Student: Which surface of large ribosomal subunit protein uL5 does this minibinder cover?

The target sequence is: MADKYTPRLKGKYDAEIAAAMQAKFGYKNALEIPRIEKITLNMGVGEASQDKKKVTTAAAEMELIAGQKPVITKAKKSIAQFKLREGMPIGCKVTLRRERMYEFLDRLITIAMPRIRDFRGLNPKSFDGRGNYAMGLKEQIIFPEISYDQIEKVRGMDIIVTTTAKTDDEARELLRLFGFPFPQDAAEQQQAA

The starting design is: GPPKINIIEMPNPKDPRKAFLYLQPLDPNLKYDPSKTYTIKLKGARVEKIRALKNNVLQYTVKADKPVSYEERYRFAKQAKRQLIELLQ

Predicted complex (target, then binder):
């Protein structure tokens, strides 16, 4: 076997998932078969107006989780009610593509999600109508790269999975085949009801 | 055939010589024994920490002698995989 590493989920897509998608939805050519384009992690830091170091701390945590440096998001307009001025750091985000995207996706499903307290599966309805999925995490400590002893506070983040699917049904099946833990029979439970 | 072990790696973004390696035996008969330490030796790096995680995953925190590329982290993971297979049998 060649020594070149291919992420497990990329290999699964090439060997199994693309064919399964084509069989279910009847795509005419390979370019129409949906794939995952990118994964975006985002943290808003609500207390940024009071303590700018909180944004730096959140970005450092996100860097550990993602394995690459995030971009600081900044306020675009002054908002007096929240004491925000244009250009003030208010959060951070990072976009993962290609190999790092697949490695992160595998870590999320295999390692992080099992650590979610009282986890009962992902919401199968959190699609935007254009084939993109959004999920919220309440605790960054579900990622083992984050040490509970070293954090100032528990923070949540948003994870957005952008796909090339044109509909939510296609995107949901794509993600299910990658191993997203949607509740068993969520669609069947709705039909039975 | 040889036991199938899922390998996940990522760089430590704060130190270009450090990385995390995650090894998960997929064979249901190969489970980590909580009473054992699964020590491994890597050529060109040392293991700084071993941590058992849920889902039958071991996390190795490693520090290489030089800043590491993606391919070098994968080579360390393959060395870890071979030794872990022997330790699990």
């Amino acid at each position: 076997m060649a020594d070149k590493y291919t992420p497990r989920l990329k290999g699964k897509y090439d060997a199994e998932i693309a064919a399964a998608m084509q069989a279910k939805f009847g795509y005419k050519n390979a370019l129409e078969i949906p794939r995952i384009e990118k994964i975006t992690l985002n943290m808003g830091v609500g207390e940024a107006s009071q303590d700018k170091k909180k944004v730096t701390t959140a970005a450092a945590e996100m860097e550990l989780i993602a394995g690459q440096k995030p971009v600081i998001t900044k306020a675009k307009k002054s908002i007096a009610q929240f004491k925000l001025r244009e250009g003030m750091p208010i959060g951070c985000k990072v976009t993962l593509r290609r190999e790092r995207m697949y490695e992160f996706l595998d870590r999320l499903i295999t390692i992080a999600m099992p650590r979610i307290r009282d986890f009962r599966g992902l919401n199968p309805k959190s699609f935007d109508g254009r084939g993109n999925y959004a999920m919220g995490l309440k605790e960054q400590i579900i990622f083992p790269e984050i040490s509970y002893d070293q954090i100032e506070k528990v923070r949540g983040m948003d994870i957005i999975v952008t796909t090339t699917a044109k509909t939510d049904d296609e995107a949901r099946e794509l993600l299910r085949l990658f191993g997203f833990p949607f509740p068993q029979d969520a669609a069947e439970q709705q039909q039975a009801a | 055939g040889p036991p199938k072990i899922n390998i996940i790696e990522m760089p430590n973004p704060k130190d270009p010589r450090k990385a995390f390696l995650y090894l998960q035996p997929l064979d249901p008969n190969l489970k980590y024994d909580p009473s054992k330490t699964y020590t491994i030796k890597l050529k060109g790096a040392r293991v700084e920490k071993i941590r058992a995680l849920k889902n039958n995953v071991l996390q190795y925190t490693v520090k290489a002698d030089k800043p590491v590329s993606y391919e070098e982290r994968y080579r360390f993971a393959k060395q870890a995989k071979r030794q872990l297979i022997e330790l699990l049998q």

Tutor: It covers a mostly helical face that includes target residues R107, T110 and I111, along with the loop at P144 and E145, the region around L64, and Y5 and R8 near the N-terminus. All structures and outcomes here are predictions, with no binding measurements behind them. Each round alters the best binder so far, which we call the reference.

Student: What does K78Y do, in the binder's helix?

Tutor: Computed binding stays about level, so the starting design remains the reference. A salt bridge to target D3 gives way to packing against target Y5, apparently an even trade.

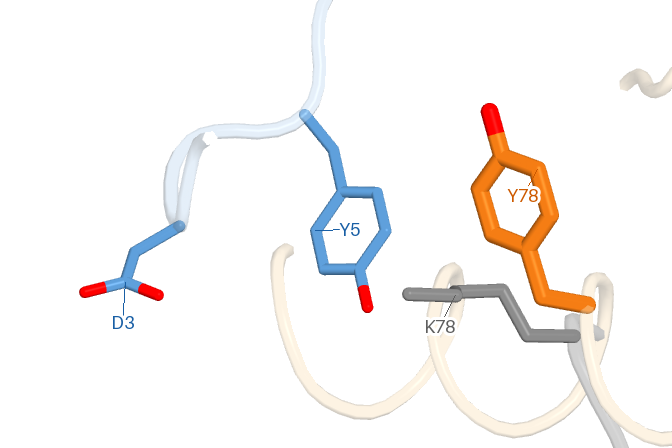
K78Y beside target D3 and Y5, with the old side chain in gray, the new one in orange and target residues in blue. In every panel, a dashed line is a polar contact in that particular model; the text counts only contacts that most of the models share.

Student: And E9F, in the first strand?

Tutor: The modelled interaction gets stronger, and this becomes the reference. The glutamate sits near target E103, another negative charge. Phenylalanine finds no steady contact here, so the benefit probably comes from removing repulsion.

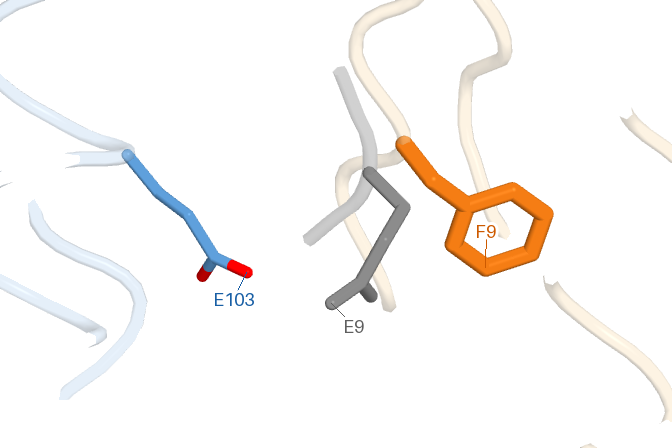
E9F with target E103.

Student: How about L53E, in the third strand?

Tutor: That is expected to be a weaker binder, so leucine stays. Glutamate still rests against target P144 and adds a salt bridge to target R115. Perhaps that pairing fails to repay the cost of drawing a charged group out of water beside a nonpolar proline.

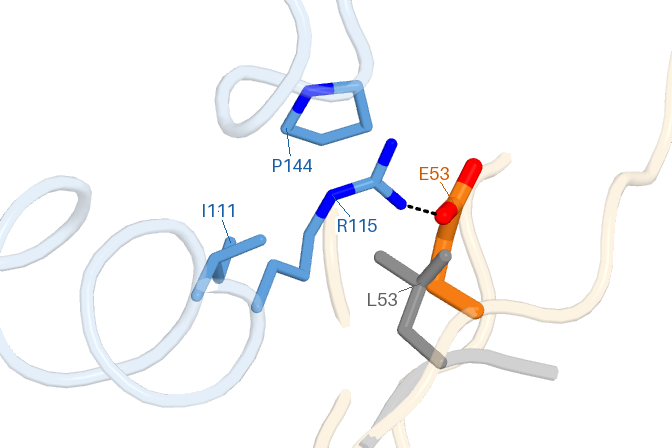
L53E with target I111, R115 and P144.

Student: What happens with P13S in a loop and R51W in the third strand?

Tutor: Computed binding drops sharply, and both are discarded. In the reference, binder P13 lies against target E63 and G67, while binder R51 hydrogen-bonds to the backbone of target P144, despite the like charge of target R115 nearby. The variant cannot be placed reliably on the target, and neither substitution can be blamed alone.

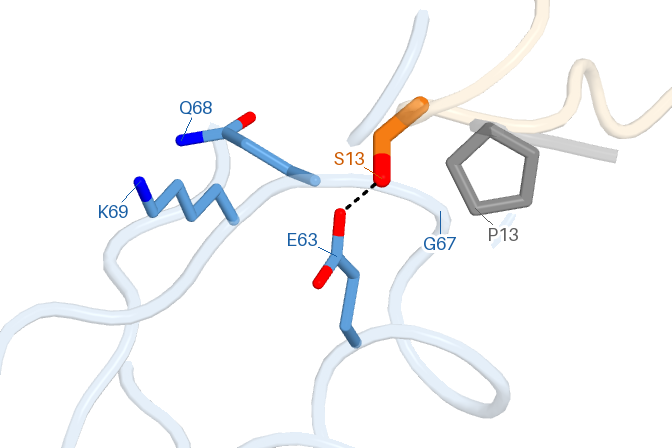
P13S with target E63, G67, Q68 and K69.

Student: What about Y22A with Q24H, both in the second strand?

Tutor: The modelled interaction gets far weaker, so the reference holds. Binder Y22 packs against target I111 and P144 and hydrogen-bonds to target E145, whereas binder Q24 only grazes target T110. Losing the tyrosine is the likelier cause, but the substitutions come together and leave no trustworthy bound arrangement to inspect.

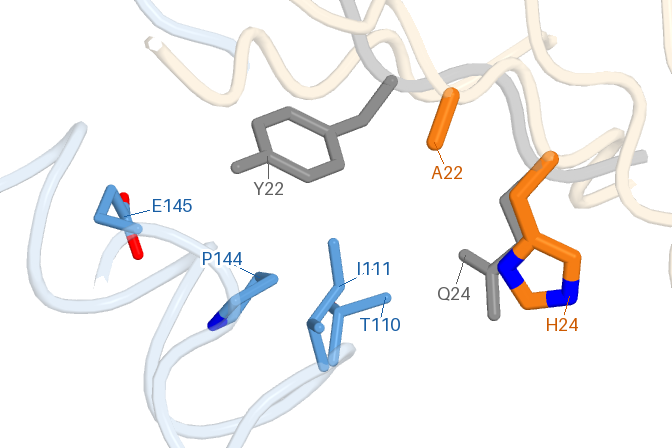
Y22A and Q24H with target T110, I111, P144 and E145.

Student: And K54F in the third strand, with Y74I in the helix?

Tutor: A much weaker binder is expected, and neither is kept. Position 54 shifts from target P114 to R115, and position 74 from target M1 and D3 to K4 and Y5. Meanwhile, target T110 loses its packing with binder I8 and its backbone hydrogen bond with binder N55, suggesting that the pair unsettles the central contacts.

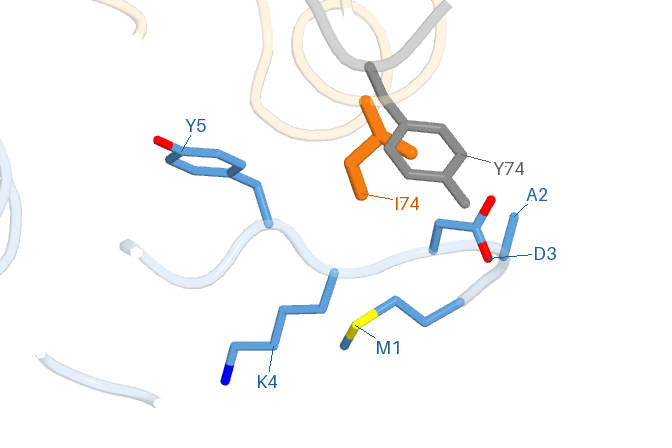
Y74I with target residues M1 through Y5.

Student: This round pairs N6R in the first strand with P28K in a loop. How does it fare?

Tutor: Computed binding goes down, so the pair is dropped. Binder N6 hydrogen-bonds to target R8. Arginine bonds to target T110 instead and puts a positive charge beside R8, while binder N55 loses its bond to the T110 backbone. Position 28 has no steady contact either way, so N6R is the more plausible cause, though it is not isolated.

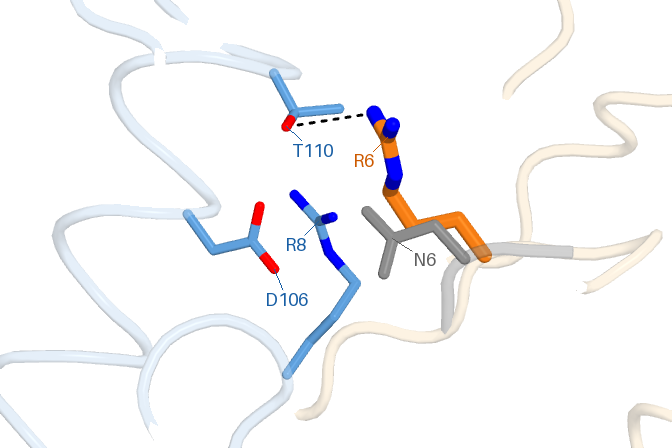
N6R with target R8, D106 and T110.

Student: What does L53A do?

Tutor: It makes the modelled interaction far weaker and is set aside. Leucine reaches target P144, but with alanine no dependable binding position emerges. Since glutamate keeps that packing and costs less, I infer that side-chain bulk matters here.

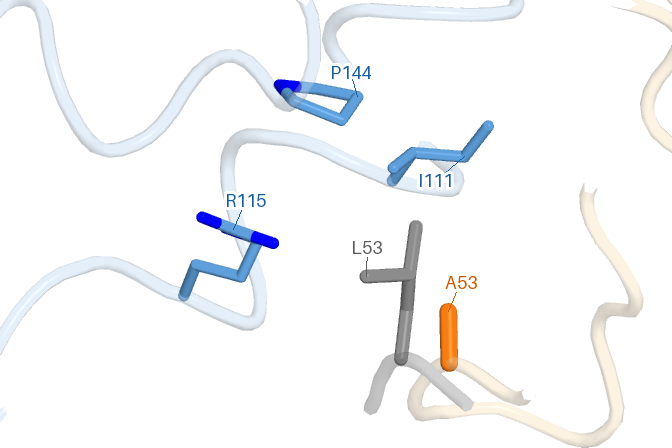
L53A with target I111, R115 and P144.

Student: And I8Y, in the first strand?

Tutor: This is expected to be a weaker binder, so isoleucine remains. It nestles among target D106, R107, T110 and I111. Tyrosine adds a hydrogen bond to D106 but gives up T110, and binder P13 and K14 lose touch with target G67 and E63, respectively. The larger ring may fit this helical surface less well than a compact, branched side chain.

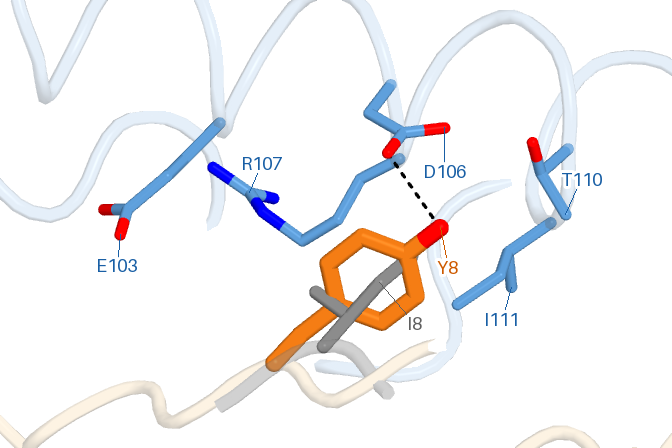
I8Y with target E103, D106, R107, T110 and I111.

Student: What about L53H together with R73H in the helix?

Tutor: Computed binding falls, leaving the reference unchanged. Histidine at 53 keeps the packing with target P144 and hydrogen-bonds to target R115. At 73, it loses the arginine's salt bridge to target E103 and its contact with target Y5. That loss, the greater polarity at 53, or both could be responsible.

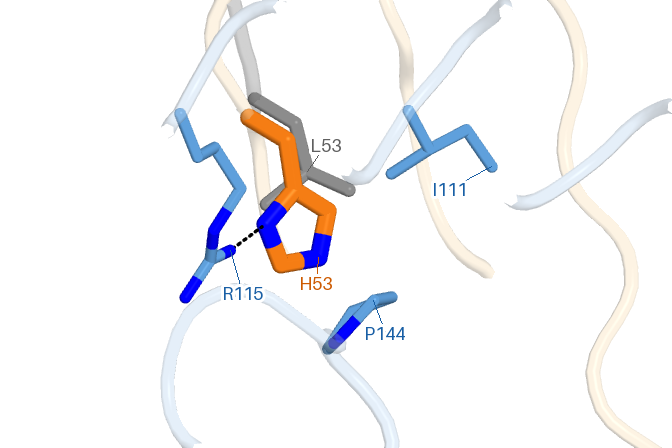
L53H with target I111, R115 and P144.

Student: How does M10N fare, in the first strand?

Tutor: Computed binding goes up, and M10N joins E9F in the reference. Methionine simply lies against target R107. Asparagine keeps that contact and hydrogen-bonds to target E145 and the backbone of target L64, while the backbone of binder F9 gains a bond to R107. A short amide seems to satisfy polar groups that methionine leaves unpaired.

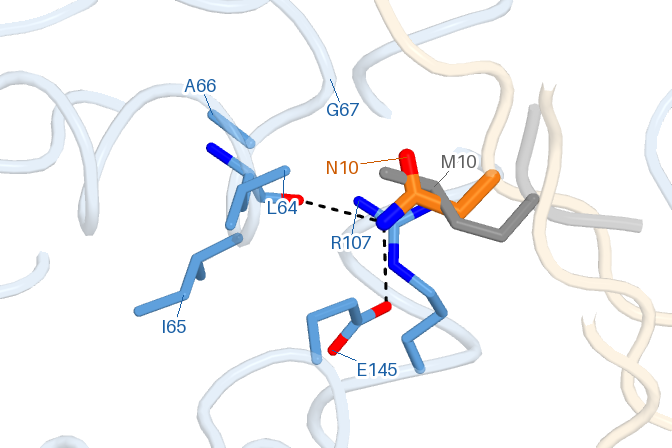
M10N with target L64 through G67, R107 and E145.

Student: What happens with N6Y?

Tutor: The modelled interaction weakens, so it is not adopted. Tyrosine still leans on target R8 but lacks the asparagine's hydrogen bond to it. Binder Q24 picks up a bond to R8, apparently without making up the difference.

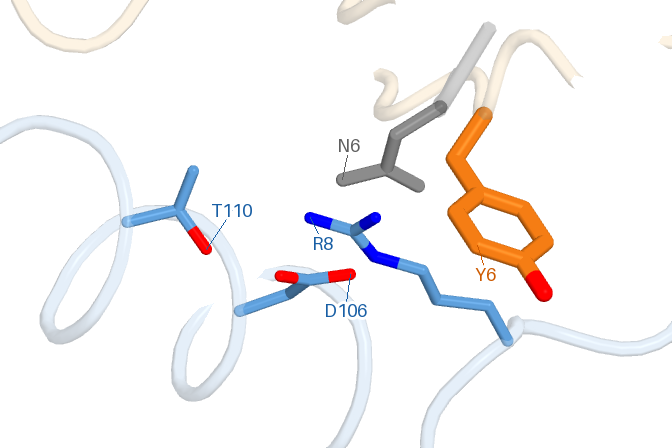
N6Y with target R8, D106 and T110.

Student: And N6L?

Tutor: Computed binding falls steeply, and asparagine stays. Leucine touches target R8 and T110, but its side chain cannot hydrogen-bond, and binder V57 loses contact with target I111. Every replacement tried at position 6 gives up the bond to R8, which suggests that a small, neutral, polar residue suits the site.

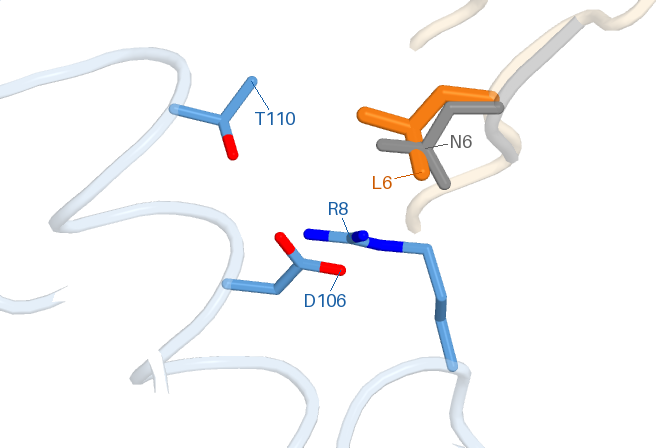
N6L with target R8, D106 and T110.

Student: What about Y22I with Y74M?

Tutor: That design is expected to be a far weaker binder and is rejected. Its placement is too uncertain to describe new contacts. Isoleucine lacks the ring that meets target R107, I111 and P144, and the hydroxyl for bonding to target E145. Binder Y74 also packs against target Y5 in the reference, so position 22 again looks important without being tested alone.

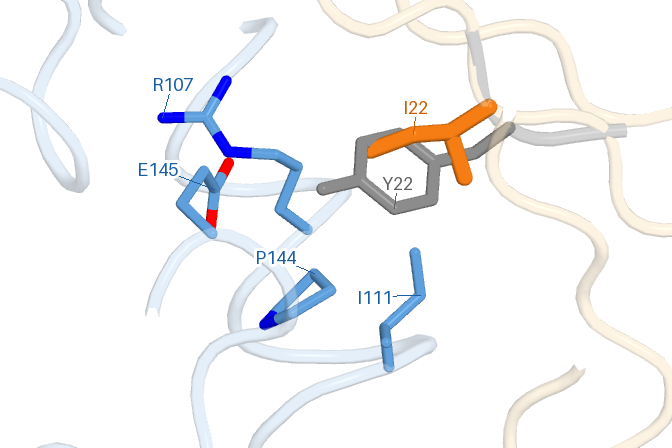
Y22I with target R107, I111, P144 and E145.

Student: F9Y adds a hydroxyl. What follows?

Tutor: The modelled interaction gets weaker, so phenylalanine is retained. The backbone hydrogen bond to target R107 survives, but the packing that binder F9 makes with target E103 in this reference disappears. The hydroxyl may favor a different ring position.

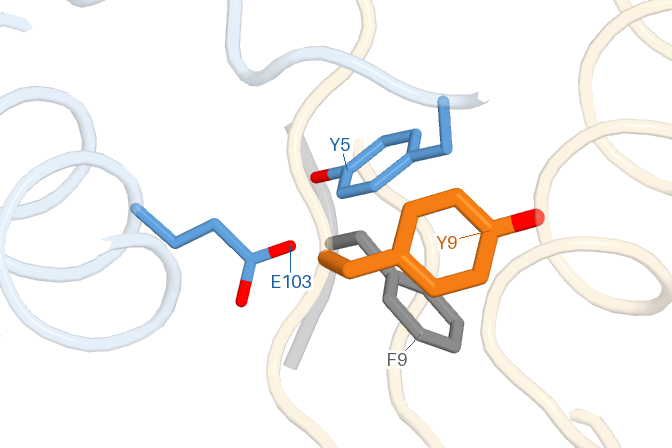
F9Y with target Y5 and E103.

Student: And E71W, in the helix?

Tutor: Computed binding goes down, and the reference stands. Glutamate only brushes target K4, while tryptophan settles against target A2. These contacts do not explain the decline.

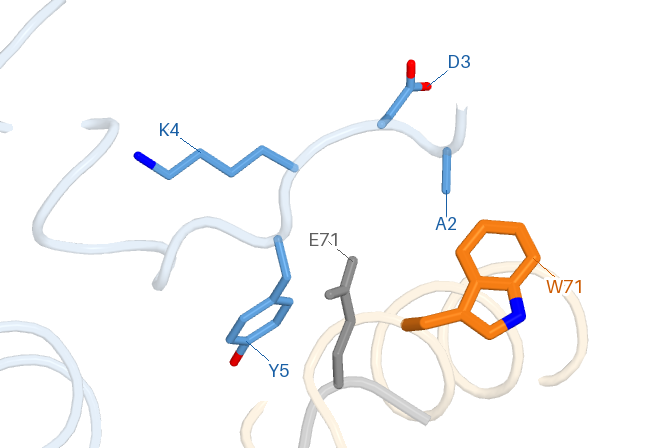
E71W with target A2, D3, K4 and Y5.

Student: What do P11G in a loop and K78L in the helix do together?

Tutor: The result is expected to be a stronger binder, and both are carried forward. Binder P11 only skims target G67 and E103, and glycine has no steady contact, nor does either residue at position 78. Elsewhere, binder K54 gains packing with target P114, and binder Y70 packs against and hydrogen-bonds to target R100. A more flexible loop might let the binder settle differently, but neither substitution can take the credit alone.

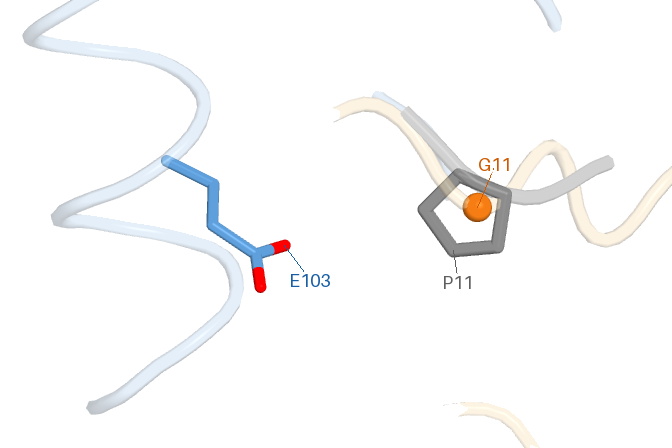
P11G with target E103.

Student: Which design is best overall?

Tutor: The one carrying E9F, M10N, P11G and K78L. Its computed binding is far stronger than the starting design's, and its interface is predicted with confidence.

Its sequence is: GPPKINIIFNGNPKDPRKAFLYLQPLDPNLKYDPSKTYTIKLKGARVEKIRALKNNVLQYTVKADKPVSYEERYRFALQAKRQLIELLQ

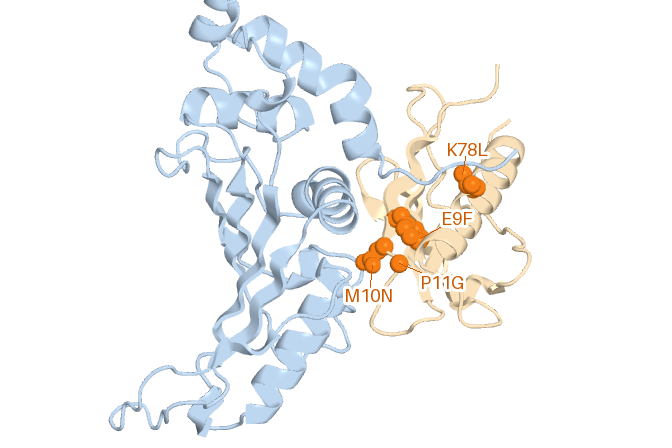
The whole final complex, with the target in pale blue, the binder in pale orange and side chains that differ from the start as orange spheres.

Student: So what does this target want from a binder?

Tutor: The predictions favor close nonpolar packing supported by well-placed hydrogen bonds. Compact, branched side chains at binder I8 and V57 cover the target helix around I111, and leucine at 53 supplies nonpolar bulk against target P144. Binder Y22 appears to link those patches, with its ring for packing and its hydroxyl for target E145.

Around them, the predictions favor small amides: binder N10 for target E145 and the L64 backbone, and binder N6 beside target R8, although that pair shows only packing in the final model. Binder N55, never varied, bonds to the backbone of target T110. Phenylalanine is the best residue tried at binder position 9, and glycine at 11 with leucine at 78 is favored as a pair.

They argue against placing like charges beside target E103 or R8, enlarging binder I8 to tyrosine, shrinking or charging binder L53, and probably removing binder Y22. An added salt bridge or hydrogen bond is not enough by itself, since L53E and I8Y each gain one while computed binding goes down.